The target is a thioesterase domain-containing protein from Archaea, and the sequence used here may be just one domain of it.

Target sequence: MHKKTMNYRERIQRNGRAANPFFCLMGIDVVSAGDGKAELAMQVRPDMHNGVGWLQGGMLVALADEAMALAIYTQLADGEGIATISESTSFLRGVREGSITAEGRVIRKGRRVAFCEAEVWADNGGERSLLSRTSAAFTVTKETK

The starting minibinder, 63 residues long: GLSFDALQRLRMRHRAFFLRVYRRNGVNPFAFFAKLRKLAGSDALSPEEVERIARQIVAELKQ

The two are predicted to dock like this:
Amino acid sequence: MHKKTMNYRERIQRNGRAANPFFCLMGIDVVSAGDGKAELAMQVRPDMHNGVGWLQGGMLVALADEAMALAIYTQLADGEGIATISESTSFLRGVREGSITAEGRVIRKGRRVAFCEAEVWADNGGERSLLSRTSAAFTVTKETK
Amino acid sequence: GLSFDALQRLRMRHRAFFLRVYRRNGVNPFAFFAKLRKLAGSDALSPEEVERIARQIVAELKQ
Repeated sequence: MHKKTMNYRERIQRNGRAANPFFCLMGIDVVSAGDGKAELAMQVRPDMHNGVGWLQGGMLVALADEAMALAIYTQLADGEGIATISESTSFLRGVREGSITAEGRVIRKGRRVAFCEAEVWADNGGERSLLSRTSAAFTVTKETK
Repeated sequence: GLSFDALQRLRMRHRAFFLRVYRRNGVNPFAFFAKLRKLAGSDALSPEEVERIARQIVAELKQ
């Protein structure tokens, strides 16, 4: 163990939601991650609703962003990080309650930029309904020595 | 253990079952599927084999 700390995926495996304070805030569980893909799930809570009783759209964006970030982390070298450049979301259907799942994937990763997509689904174990699609670009950064 | 793609095929084939298992038992799903990847011999397991392995994983995670 000398000179090695747990990477983000290892922290998720060991600590679950505690690996990311935002996961704790939102009740996000990581379901899978590998090979430039990640799946996250959460429950819709009433305190996440907009003023007219639907899940606030930013919650879909936040879940998608975390899924894409984790997808990139499955392809990062030690010492690399990311920062969001831009994201664009189409909101296709509302949801009020139940489980939602974000599926993020790396479309193309270069040395300095990663391009990703994500979809968020209403997903209670039966038939799924597509809620949103997101396209995004992230800068790939290197940590200072 | 299974490749990542084989694990995803097994997970999706039995999606509703796995969802019920880790939620009802309150276990970390990422840890659950990490153990499944190691314990499953193929992505073509019968439902009975899937259930047996799932119970084993839950027992291990609750120790």

The site on the target centres on a strand running from D29 to G34. Around it lie a helix carrying I12 and Q13, and further strands carrying E39, Q43, S99 and E103. Below, target residues are always called out as such, and all others belong to the binder. Every structure and binding outcome here is computed rather than measured.

## M12R/L19E/Y22W

In helix 1, M12 has no steady contact, L19 grazes target N124 and G125, and Y22 only brushes target V31. Does M12R/L19E/Y22W hurt or help binding?

It helps, by prediction, and this variant becomes the template, the design on which further mutations are made. R12 forms a salt bridge with target E39, E19 hydrogen-bonds to target S99, and the larger ring of W22 rests on target V31.

Nearby arginines change partners too. R15 swaps target D123 for E103, while R23 leaves target S99 to pair with target D29, close to the like charge of target R17. Any of the three mutations could be behind the gain.

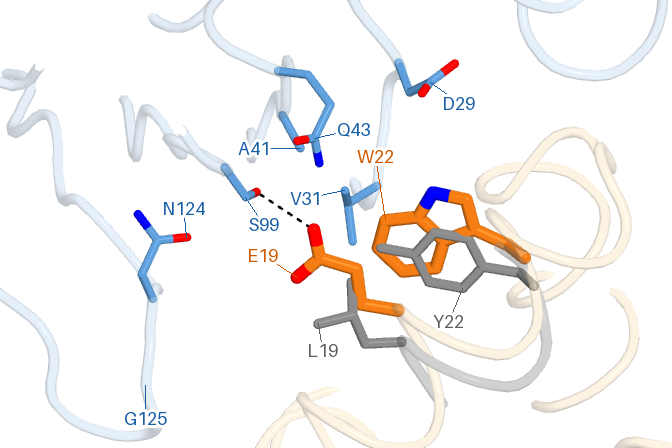
L19E and Y22W near target V31, S99, N124 and G125, with old side chains gray, new ones orange and target residues blue. These views use one predicted model apiece and draw its polar contacts as dashes; the discussion ignores those that don't recur across predictions.

## R11Y/N28Q

R11 lies against target V31 and pairs with target E39. N28, in a loop, hydrogen-bonds to the backbone of target I12 and Q13. Would R11Y/N28Q be a gain or a loss?

A large predicted loss, with no reliable bound pose. Tyrosine cannot keep the salt bridge, and glutamine may reach too far for the backbone bonds. Either could be responsible.

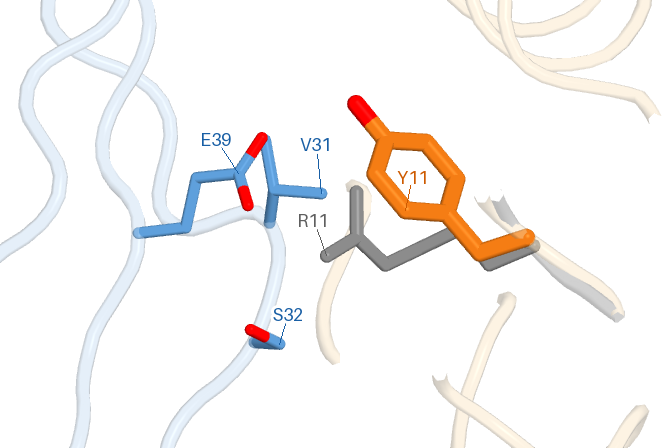
R11Y laid onto the template's pose, beside target V31, S32 and E39.

## R12H/N28L

R12 pairs with target E39, and N28 holds the target's backbone. Is R12H/N28L worth pursuing?

No, it is predicted to bind far worse and cannot be placed with confidence. Histidine is shorter than arginine and mostly neutral, while leucine has no hydrogen-bonding side chain, so both polar links probably suffer.

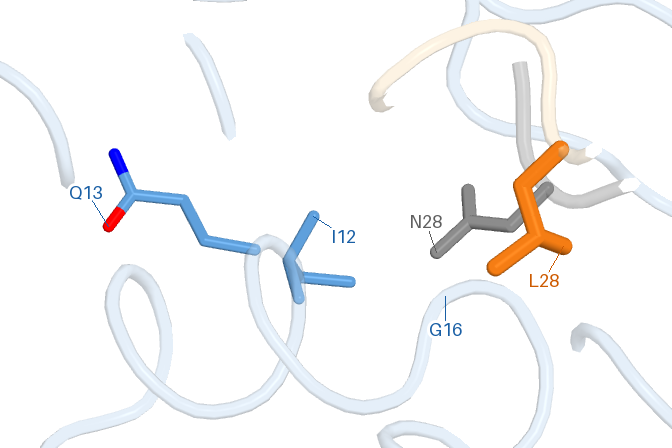
N28L beside target I12, Q13 and G16.

## H14N/Q56R

Neither H14 in helix 1 nor Q56 in helix 3 makes lasting contact with the target. Would H14N/Q56R lose grip?

No, its predicted grip tightens, and both mutations join the template. The new residues have no steady target partner either, so the contacts don't explain the gain.

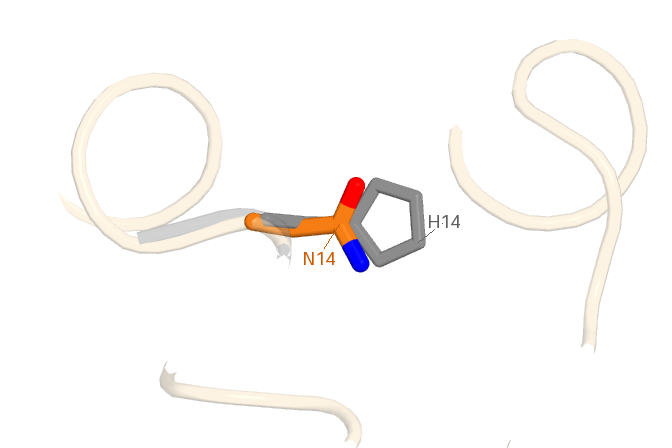
H14N, with no target residue close enough to draw.

## F4Q/R15K/N28T

F4 covers target A33, G34 and D35. R15 bridges to target E39 and E103, and N28 touches target G16 as well as making its backbone bonds. Does F4Q/R15K/N28T favour or disfavour complex formation?

It strongly disfavours it in the prediction, which finds no convincing pose. Losing an aromatic face, shortening a charged side chain and removing the loop's amide could each contribute.

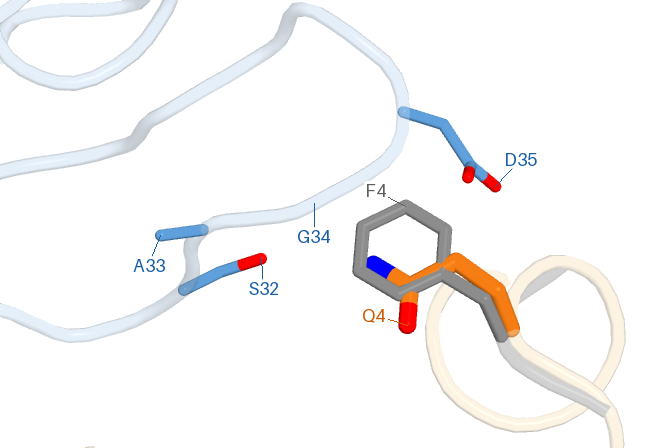
F4Q overlaid on the template's pose, near target A33, G34 and D35.

## P29I

P29, in helix 2, sits against target D29. What is the effect of P29I on binding?

Negative. The predicted drop is large and the pose becomes uncertain. Proline's compact, rigid ring may set the turn between N28 and F30 in a way that branched isoleucine cannot.

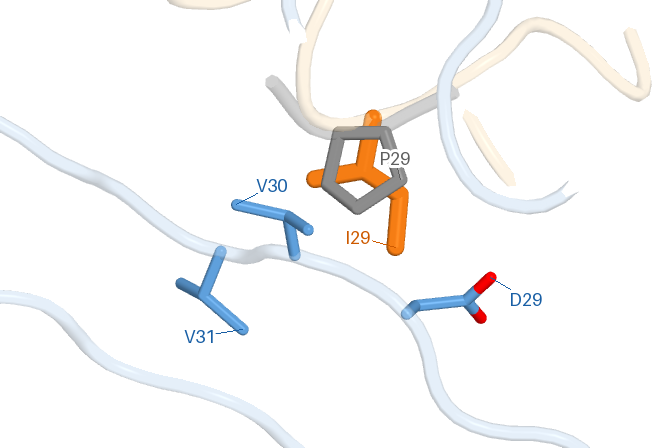
P29I beside target D29, V30 and V31.

## F30E

F30 nestles among target I12, Q13, V30, S32 and A33, and its backbone hydrogen-bonds to that of target V30. Does F30E help or hurt?

It hurts predicted binding badly, leaving no trustworthy pose. The likely reason is that a charge replaces a nonpolar ring in the sheltered space between the target's helix and strand.

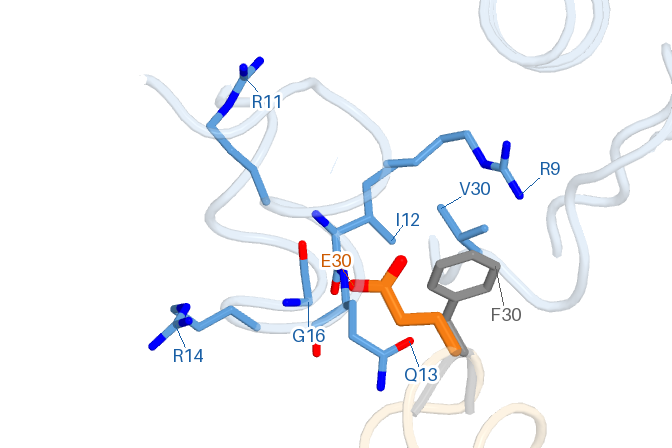
F30E laid onto the template's pose, near target I12, Q13 and V30.

## F4D/Q8E/N28Q

F4 rests on target A33 through D35, Q8 hydrogen-bonds to target S32, and N28 bonds to the target's backbone. Is F4D/Q8E/N28Q a gain or a loss?

A heavy loss as computed, without a dependable pose. Added negative charge may repel target D35. N28Q also appears in a poor variant again, though never on its own.

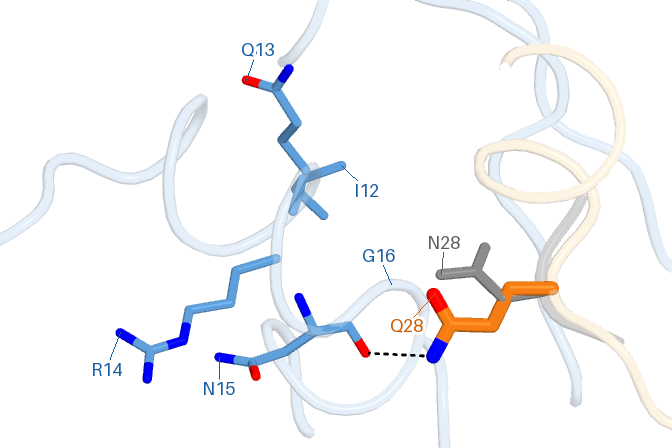
N28Q beside target I12, Q13 and G16.

## A34E

A34, in helix 2, only just reaches target Q13. Is A34E worth pursuing?

Yes, it is predicted to bind better, and it enters the template. E34 now lies against target Q13, so its extra length probably closes a gap beside this polar residue.

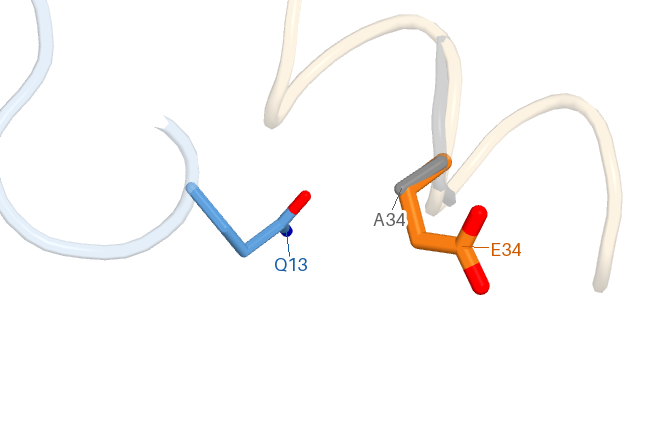
A34E beside target Q13.

## R11K/R23E

R11 contacts target V31 and E39. R23 pairs with target D29, leans on target Q43 and sits near target R17. Would R11K/R23E lose grip?

Yes, its modelled grip loosens sharply, and no clear pose emerges. E23 would face target D29 with the same charge, and lysine may not match arginine's reach at position 11. The two effects cannot be separated.

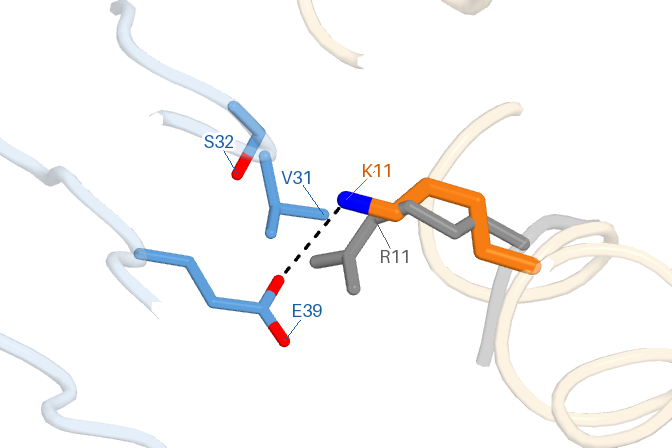
R11K beside target V31, S32 and E39.

## D5L/Q8L/R15K

D5 sits near the like-charged target D35, Q8 now only skims target S32, and R15 pairs with target E39 and E103. Is complex formation favoured or disfavoured by D5L/Q8L/R15K?

Strongly disfavoured, according to the prediction, with the pose left in doubt. Lysine may span two glutamates less well than arginine's broad guanidinium group, although the leucines could also be at fault.

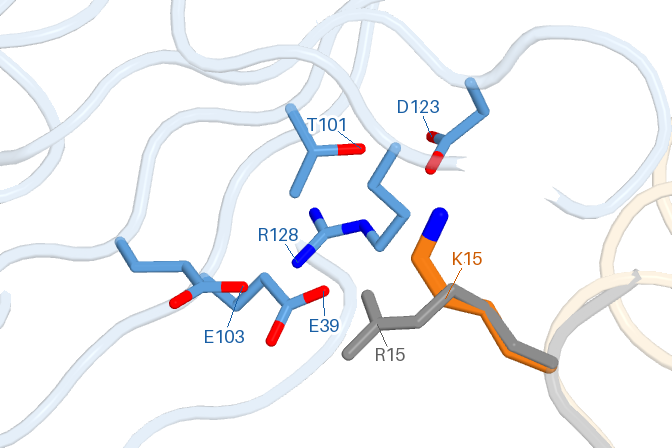
R15K overlaid on the template's pose, near target E39, E103 and R128.

## F30I

The F30 ring fills the space by target I12 and V30. What does F30I do to binding?

Negative, by a wide predicted margin and with no reliable placement. Isoleucine is nonpolar too, which suggests that this spot needs the ring's size and flat shape as well.

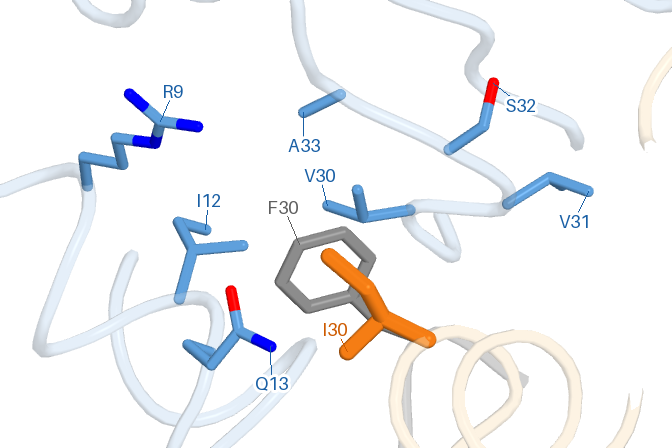
F30I among target I12, Q13, V30, S32 and A33.

## R15M/E19Y/F30D

R15 pairs with target E39 and E103, E19 bonds to target S99 near target D123, and F30 sits between the target's helix and strand. Does R15M/E19Y/F30D hurt or help?

It hurts greatly in the model, and the pose is unresolved. Given the result for F30E, aspartate there could be enough, though methionine also gives up R15's salt bridges.

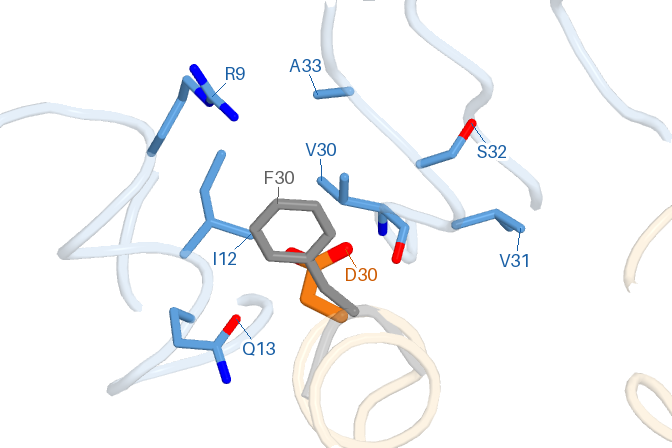
F30D laid onto the template's pose, near target I12, Q13 and V30.

## N28S/F30A/A40K

N28 and F30 both engage target I12 and Q13, while A40, in a loop, has no steady partner. Would N28S/F30A/A40K be a gain or a loss?

A large computed loss, with no credible pose. Alanine probably leaves the ring's space empty, and serine may fall short of the target's backbone. The part played by A40K is unknown.

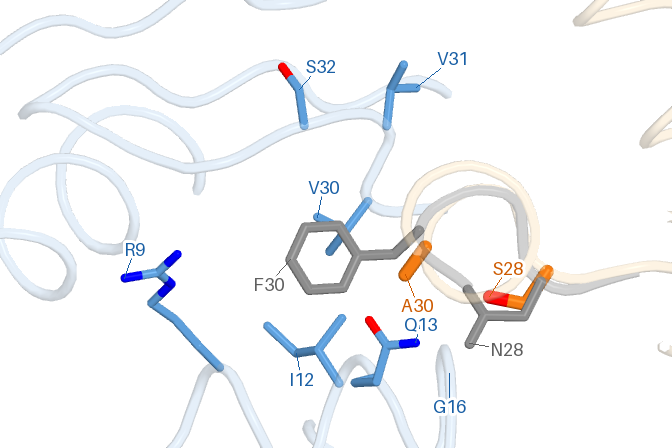
F30A and N28S overlaid on the template's pose, near target I12, Q13, G16 and V30.

## R12L/R23H

R12 forms a salt bridge with target E39, and R23 forms one with target D29 while touching target Q43. Is R12L/R23H worth pursuing?

No, it is expected to bind far worse. Neither L12 nor H23 keeps a steady target contact, which suggests that at least one of these long, positive side chains matters.

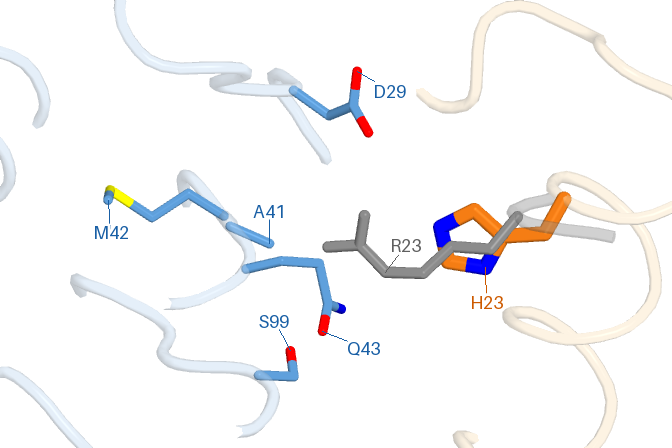
R23H near target D29, Q43 and S99.

## R15N/A31P

R15 reaches target E39 and E103, and A31 lightly touches target Q13. Would R15N/A31P lose grip?

Yes, its predicted grip loosens greatly, and its placement is uncertain. Asparagine is short and uncharged, while proline may distort helix 2 right beside F30.

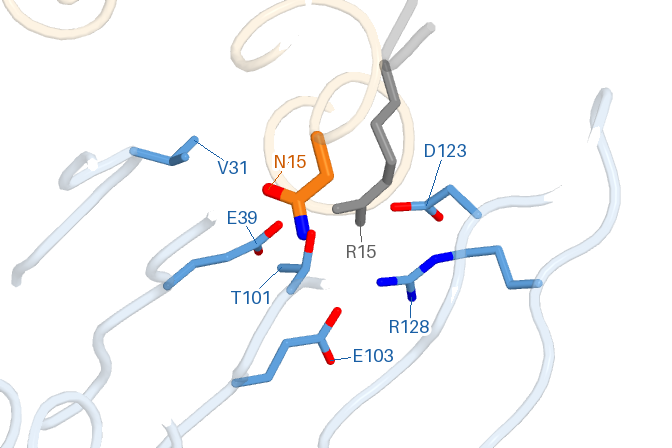
R15N laid onto the template's pose, near target E39, E103 and D123.

## What this target wants

The best design carries M12R/H14N/L19E/Y22W/A34E/Q56R. It has a confidently modelled interface and is predicted to bind far better than the start.

Its sequence: GLSFDALQRLRRRNRAFFERVWRRNGVNPFAFFEKLRKLAGSDALSPEEVERIARRIVAELKQ

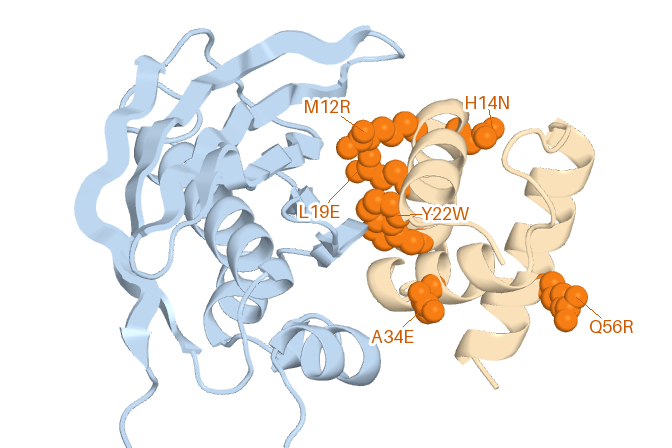
The final complex, with the target pale blue, the binder pale orange and side chains that differ from the start as orange spheres.

The predictions favour phenylalanine at position 30, between the target's helix and strand, and proline at 29. Single mutations support both. They also appear to favour asparagine at 28 for bonding to the backbone of target I12 and Q13, though it is only ever changed alongside other residues.

Along helix 1, the favoured pattern is arginine facing acid: R11, R12 and R15 at target E39, R15 also at target E103, and R23 at target D29. This evidence likewise comes from combined mutations. Around these residues, W22 and F33 cover target V31, W22 also hydrogen-bonds to target D29, and F4 lies over target A33 through D35. E19 and E34 reach target S99 and Q13, respectively.

The predictions argue against an acidic or smaller side chain at position 30, against disturbing N28 or P29, and against replacing the interface arginines. Even lysine should not be assumed to be a safe substitute.